# Mutations in a nanobody designed against the bacterial toxin HigB-1

Target, HigB-1: MIKSFADKRTAAIFVGYAVRGLPLQMQGRARAKLLAIDAAKRLDDLRVPPGNRLEALHGDRRGQHSIRINDQWRVCFEWRDGEAWHVEVADYH

Starting nanobody, numbered sequentially along the chain: QLQLVESGGGLVQAGGSMRLSCAASRNIEDYGMGWHRQAPGKQRELVAKIVDDATEYADSVKGRFTISRDNTKNTVYLQMNSLKVEDTAVYYCAAISLRTLLIYWGQGTQVTVSS

This is the structural model for those sequences.
Amino acid sequence: MIKSFADKRTAAIFVGYAVRGLPLQMQGRARAKLLAIDAAKRLDDLRVPPGNRLEALHGDRRGQHSIRINDQWRVCFEWRDGEAWHVEVADYH
Amino acid sequence: QLQLVESGGGLVQAGGSMRLSCAASRNIEDYGMGWHRQAPGKQRELVAKIVDDATEYADSVKGRFTISRDNTKNTVYLQMNSLKVEDTAVYYCAAISLRTLLIYWGQGTQVTVSS
Repeated sequence: MIKSFADKRTAAIFVGYAVRGLPLQMQGRARAKLLAIDAAKRLDDLRVPPGNRLEALHGDRRGQHSIRINDQWRVCFEWRDGEAWHVEVADYH
Repeated sequence: QLQLVESGGGLVQAGGSMRLSCAASRNIEDYGMGWHRQAPGKQRELVAKIVDDATEYADSVKGRFTISRDNTKNTVYLQMNSLKVEDTAVYYCAAISLRTLLIYWGQGTQVTVSS
């Protein structure tokens, strides 16, 4: 279950507002991924489908995980026993 | 911490009406409020939202559902008319603070529409 967002852009996508300056197709995919994170009960639920490419992040994002939106974008989040915190749609070139 | 408690769910015949309530533990004036629902085996979907006085609805419920709020009672309502079997779901109240970016969820209330 999502408990917080890292920025207003991600929160807007989740509730269904279009965000200026982002491709609409990417925003639709991002919302689907955000809904999957919200529905997940365990972190491992997000390993399916495999295209999510669930991974633990390192460096500046240590303690976070991500799932893939497309080749350019990912959703990053902290996982706390069934809860997703600081959820962020991030440019991941 | 904001707590949300939904009520008003239950069994209703198709074509009927039902009103859901979401009681907040404190003032909700500075929150975006919404109703979401989750049918068995499906992802949770946004049904209706209200930010200030601006409302928005999912296409599947436009013209049948109305969201409203009473800030003096810290309560948000979902009036559901012309109910269909496909409206059967657990309905969740949500509050999002655009200041803190926290989202709060209720525990959900079951709505069952029988034919």

All structures and binding effects here are computed predictions that await experimental testing.

## Round 1: L to Q at position 101

Binder L101, in CDR3, lies against target F5, D7 and K8 and shares a backbone hydrogen bond with F5. The predicted effect of glutamine is unfavorable for binding, so the starting design stays. No reliable pose emerges, but a polar amide probably suits the F5 ring less than leucine does.

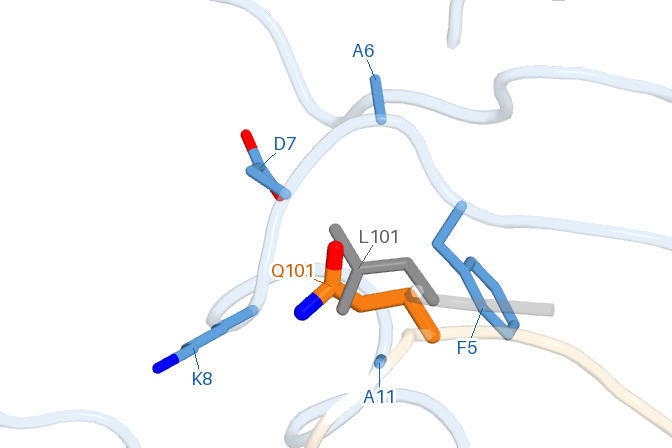
L to Q at position 101, with the old side chain gray, the new one orange and target F5, D7 and K8 among the residues in blue. Throughout, dashed lines are the polar contacts of just the one model drawn; the text counts only contacts that most of the models share.

## Round 2: V to I at position 51

Binder V51, in CDR2, only grazes target Y17. With isoleucine, the predicted association seems to hold, and valine is retained. The variant cannot be placed confidently; an extra carbon may matter little at so marginal a contact.

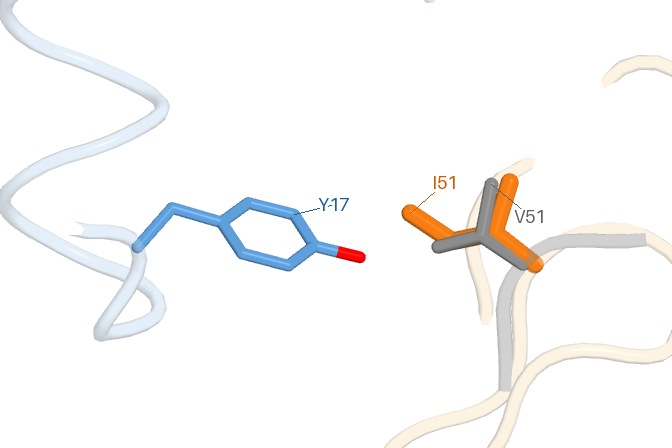
V to I at position 51, laid onto the earlier pose beside target Y17.

## Round 3: E to L at position 56

Binder E56, in CDR2, has no stable contact with the target. The leucine variant is predicted to be an impaired binder and is dropped. Its pose is uncertain, and the contacts do not explain the loss.

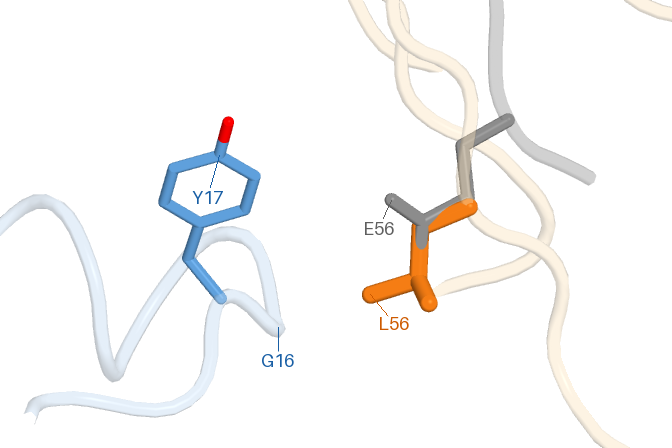
E to L at position 56, with target G16 and Y17.

## Round 4: L to V at position 101

Valine shortens the binder side chain that meets target F5, D7 and K8. The mutation is computed to destabilize binding, and leucine stays. No dependable pose results, though valine plausibly lacks the reach to cover this patch.

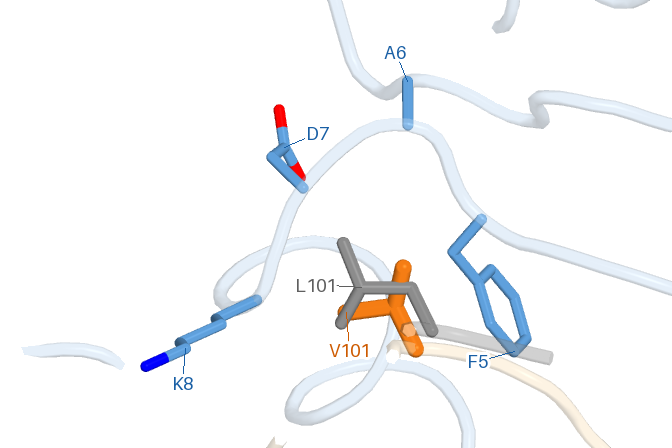
L to V at position 101, with target F5, A6, D7 and K8.

## Round 5: L to R at position 102

Binder L102, in CDR3, rests on target S4. The modeled complex suggests that arginine greatly tightens binding, and this variant becomes the best design so far.

R102 lies against target W85, and the pose shifts. In the binder framework, H36 gains contact with target V15, Q43 reaches target L35, and R44 forms a backbone hydrogen bond to target R31. Binder I96 leaves target F5, while binder W105 loses target M1 and its hydrogen bond to the I2 backbone. Arginine may suit this site because its long chain can lie along an aromatic ring while its charged tip stays solvated.

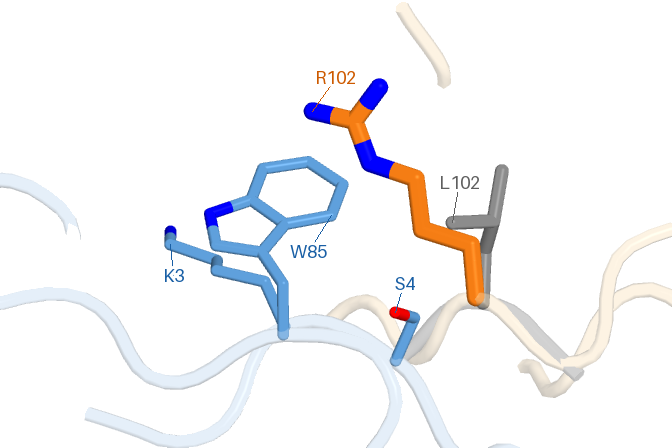
L to R at position 102, with target K3, S4 and W85.

## Round 6: L to V at position 101 and I to E at position 103

Binder L101 covers target F5, D7 and K8, while I103 contacts target I2, K3, F5 and F14 and pairs with the K3 backbone. Against the best design so far, the double variant ranks far lower for predicted binding and is discarded. No pose is reliable. A charge among nonpolar residues is probably costly, but this round cannot separate the two mutations.

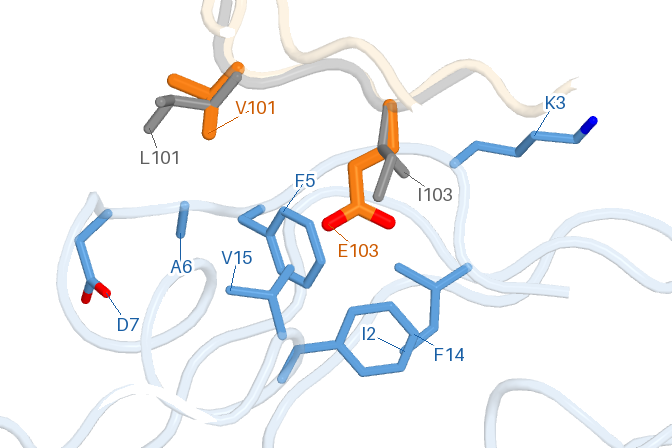
L to V at position 101 and I to E at position 103, laid onto the earlier pose with target I2, F5, D7 and F14.

## Round 7: R to Y at position 102

Binder R102 leans on target W85. The computed effect of tyrosine is strongly unfavorable for binding, so arginine remains.

Y102 touches target S4 and W85 in a shifted pose. Binder K49 gains target V15 and G16, and binder V51 gains Y17, but the framework contacts acquired in round 5 disappear. Touching W85 is apparently not sufficient.

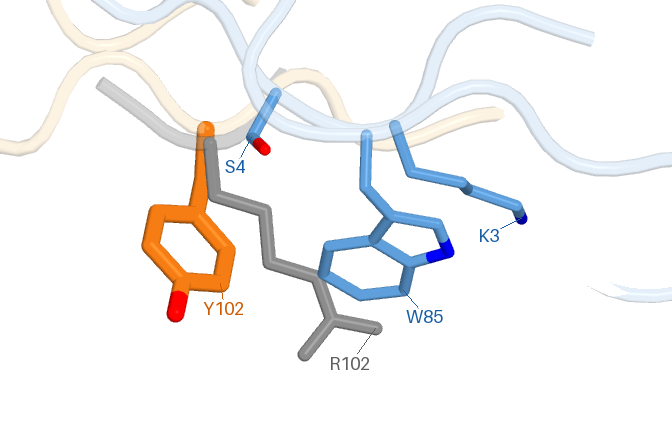
R to Y at position 102, with target K3, S4 and W85.

## Round 8: E to V at position 56 and L to N at position 101

Binder E56 now touches and hydrogen bonds to target Y17, and L101 still covers target F5, D7 and K8. With valine and asparagine, the predicted association seems to deteriorate sharply, and neither is kept. The pose is unresolved. Losing the Y17 hydrogen bond, the nonpolar cover on F5, or both could be responsible.

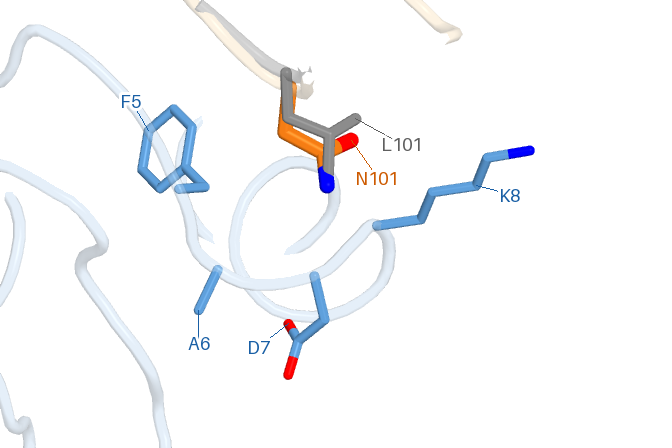
L to N at position 101, with target F5, A6, D7 and K8.

## Round 9: G to E at position 32

Binder G32, in CDR1, makes no persistent target contact. The glutamate variant is predicted to be an improved binder, and E32 joins R102 in the best design so far. The new side chain also lacks a steady partner, so direct contacts do not account for the gain.

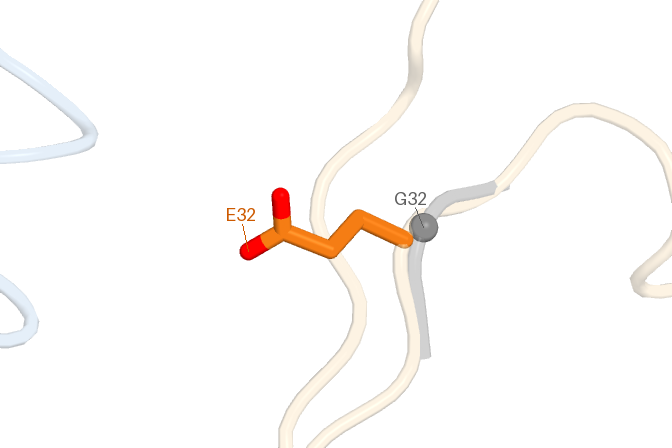
G to E at position 32, with no target residue near enough to draw.

## Round 10: I to E at position 103

Binder I103 sits against target K3, F5 and F14, with a backbone hydrogen bond to K3. Glutamate alone is computed to be strongly destabilizing for binding and is rejected. Although no trustworthy pose emerges, the likely cost is stripping water from a carboxylate beside phenylalanine rings.

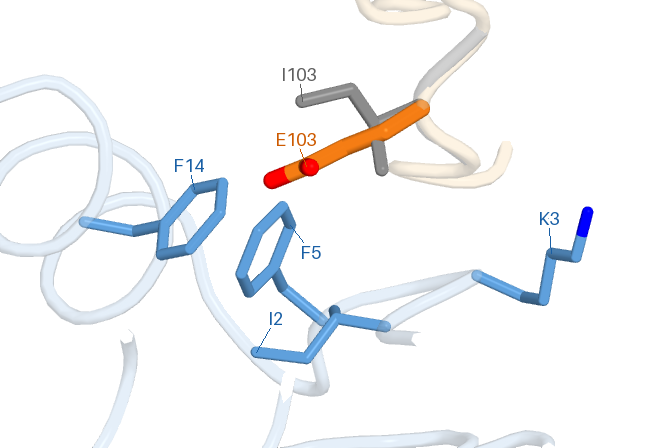
I to E at position 103, laid onto the earlier pose with target I2, K3, F5 and F14.

## Round 11: I to L at position 96 and R to E at position 102

Binder I96, in CDR3, only brushes target A11 and V15, while R102 contacts target W85. The modeled complex suggests that leucine and glutamate together leave binding about unchanged, and the pair is not adopted.

L96 meets target F5 and A11, and E102 meets S4 and W85. Position 102 may accept a long side chain of either charge, although a gain from one mutation could mask a loss from the other.

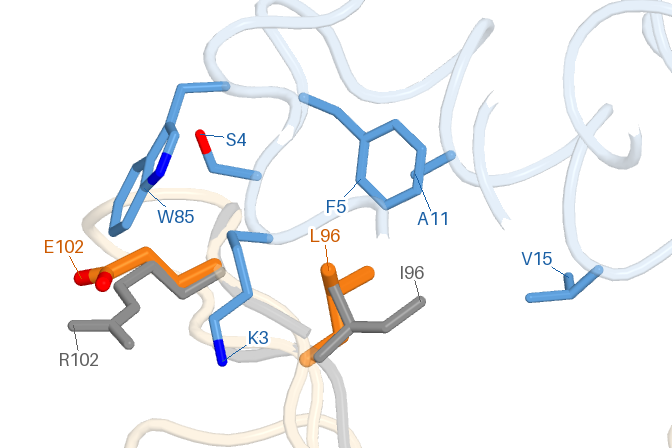
I to L at position 96 and R to E at position 102, with target S4, F5, A11 and W85.

## Round 12: I to Y at position 96

Tyrosine puts a large ring where binder I96 skims target A11 and V15. Compared with the best design so far, the variant ranks far lower for predicted binding and is set aside.

Y96 contacts target F5 and A11, and the pose moves. Binder R102 gains a hydrogen bond to the target K3 backbone and W105 regains target M1, but binder H36 and R44 lose target V15 and R31, respectively. The ring's bulk may force a less favorable fit.

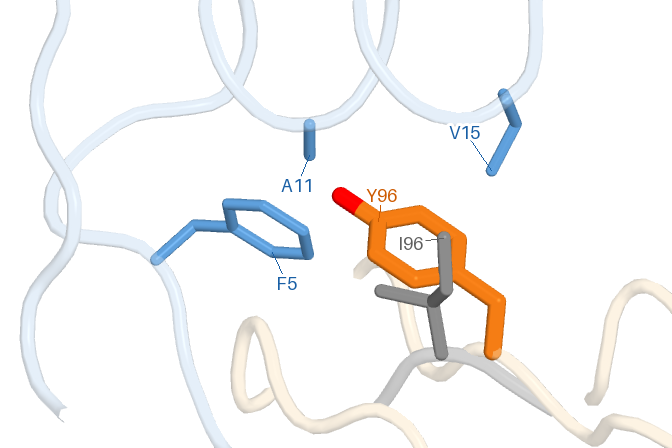
I to Y at position 96, with target F5, A11 and V15.

## Round 13: R to L at position 102

This mutation restores the starting residue where binder R102 meets target W85. The predicted effect is strongly unfavorable for binding, and arginine stays. L102 touches both S4 and W85 of the target, as tyrosine does, which suggests that a charged, flexible side chain matters more here than nonpolar contact.

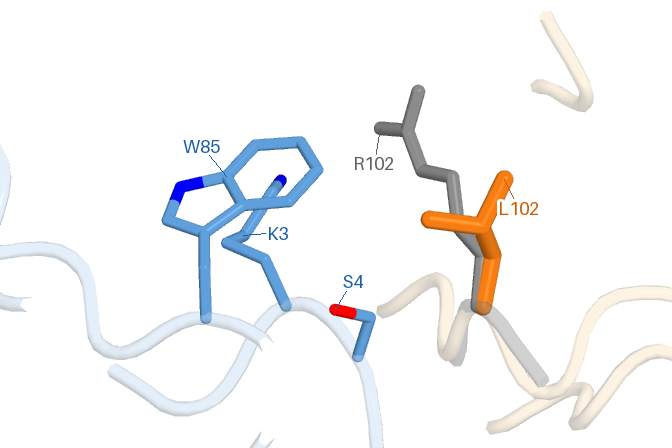
R to L at position 102, with target K3, S4 and W85.

## Round 14: L to V at position 101

Valine again replaces binder L101 over target F5, D7 and K8, now alongside E32 and R102. The modeled association seems to deteriorate severely, so leucine is kept. The pose is again uncertain, and the gains elsewhere apparently cannot offset the shorter side chain.

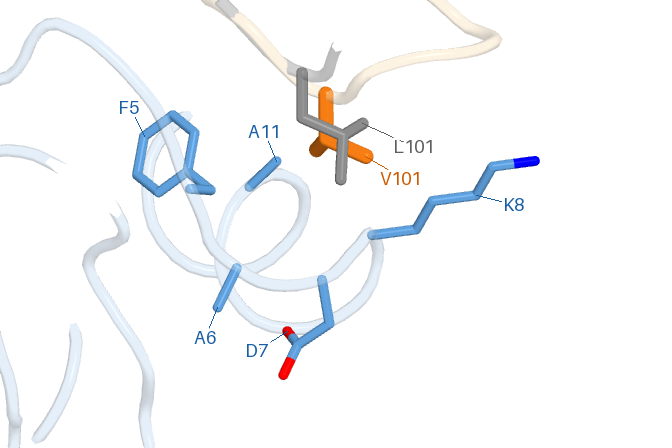
L to V at position 101, with target F5, D7, K8 and A11.

## Round 15: I to Y at position 103

Binder I103 contacts target K3 and the rings of F5 and F14. The tyrosine variant is predicted to be a badly impaired binder and is dropped. It has no reliable pose; a phenol may be too bulky or too polar for this space.

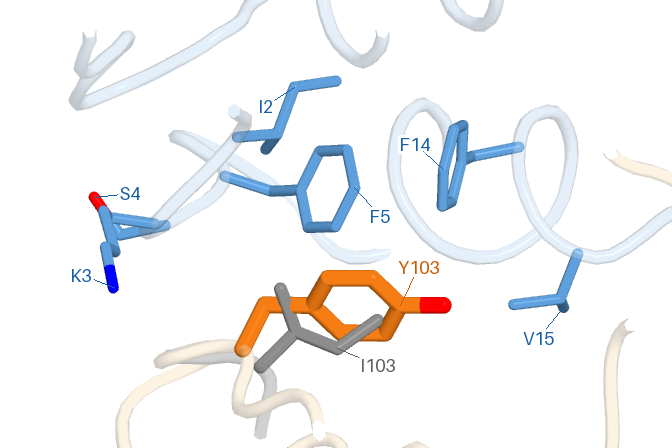
I to Y at position 103, with target I2, K3, F5 and F14.

## Round 16: I to W at position 103

Tryptophan offers more nonpolar surface where binder I103 meets target K3, F5 and F14. It is computed to destabilize binding greatly, and isoleucine remains. The pose is undetermined, but the two aromatic variants together point to a size limit, perhaps because crowding disturbs the backbone pairing with K3.

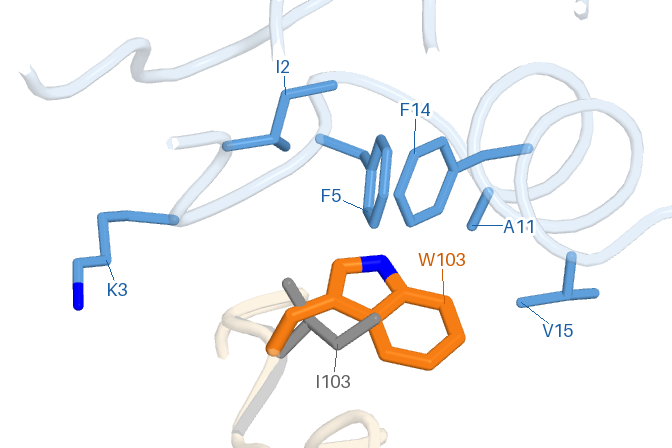
I to W at position 103, laid onto the earlier pose with target I2, K3, F5 and F14.

## Round 17: L to I at position 101

Isoleucine matches the size of binder L101, which lies over target F5, D7 and K8. Modeling suggests that it greatly loosens binding, and it is not kept. No convincing pose is found. Shape probably matters, since isoleucine, like valine, branches next to the backbone and may fit this patch poorly.

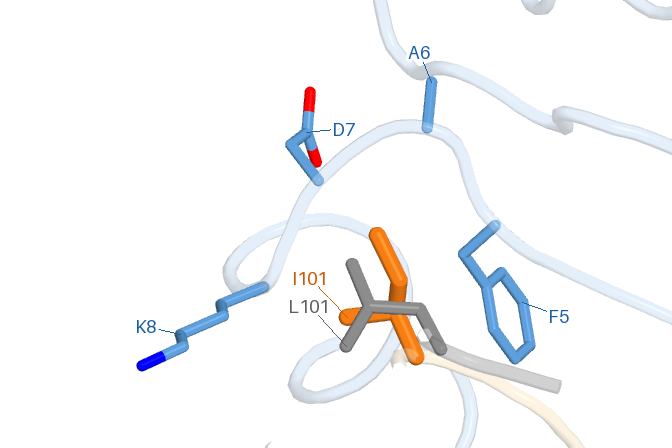
L to I at position 101, with target F5, A6, D7 and K8.

## Round 18: L to K at position 101

Lysine brings a positive charge to where binder L101 touches target F5, D7 and K8. Benchmarked against the best design so far, it ranks far lower for predicted binding and is rejected. With no dependable pose, one inference is that any attraction to D7 fails to repay lost packing and proximity to K8.

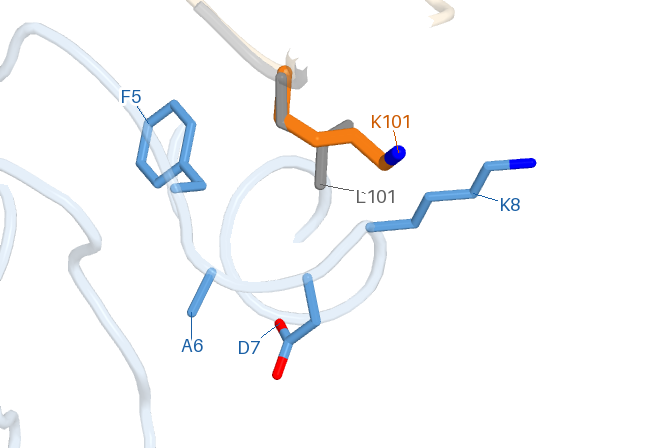
L to K at position 101, with target F5, A6, D7 and K8.

## Round 19: K to M at position 49 and T to S at position 100

Binder K49, in CDR2, rests against target Y17, and T100, in CDR3, lightly touches target F5. The predicted effect of methionine and serine together is favorable for binding, and both are carried forward.

M49 contacts target V15, while S100 has no steady partner. As the pose shifts, binder E32 and V51 also reach V15, and binder Q43 meets target A39. Binder H36 leaves V15, R44 loses its hydrogen bond to target R31, and I103 stops packing against target K3. A nonpolar methionine may suit V15, but neither mutation is tested alone.

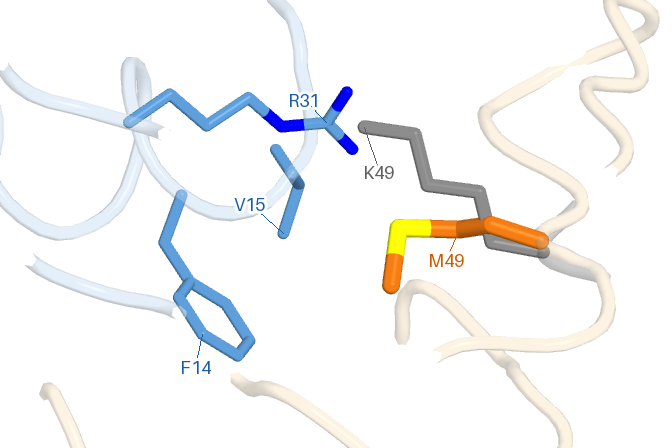
K to M at position 49, with the old binder laid onto the new pose beside target F14, V15 and R31.

## The final design and what HigB-1 favors

The best design overall carries E32, M49, S100 and R102. It ranks far above the start for predicted binding, and its interface is modeled with confidence.

Final nanobody: QLQLVESGGGLVQAGGSMRLSCAASRNIEDYEMGWHRQAPGKQRELVAMIVDDATEYADSVKGRFTISRDNTKNTVYLQMNSLKVEDTAVYYCAAISLRSLRIYWGQGTQVTVSS

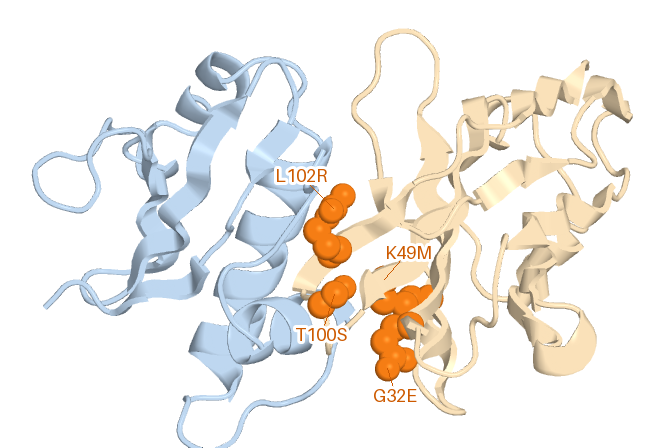
The final complex, with the target pale blue, the binder pale orange and side chains that differ from the start as orange spheres.

The predictions favor a CDR3 that pairs with the target's N-terminal backbone, with binder L101 bonded to target F5 and binder I103 to target K3. They favor leucine at 101 over the polar, charged and beta-branched residues tried. At 103 they favor isoleucine against target I2, F5 and F14, and disfavor glutamate or large rings. At 102 they favor arginine, which in the final model lies on target S4 and W85 and hydrogen bonds to the K3 backbone despite the nearby like charge. Leucine and tyrosine fare poorly there, while glutamate is tolerated in its only test, alongside L96.

Around this core, the models favor an aliphatic residue over tyrosine at binder position 96, beside target F14 and V15. They also favor E32 and the M49 and S100 pair, with E32, M49 and V51 gathered around target V15. Binder E56, which ends in a salt bridge with target R31, is preferred to leucine. Binder D52 and L98 at target Y17, and W105 at target M1, I2 and D38, also line the predicted interface, but their preferences remain untested.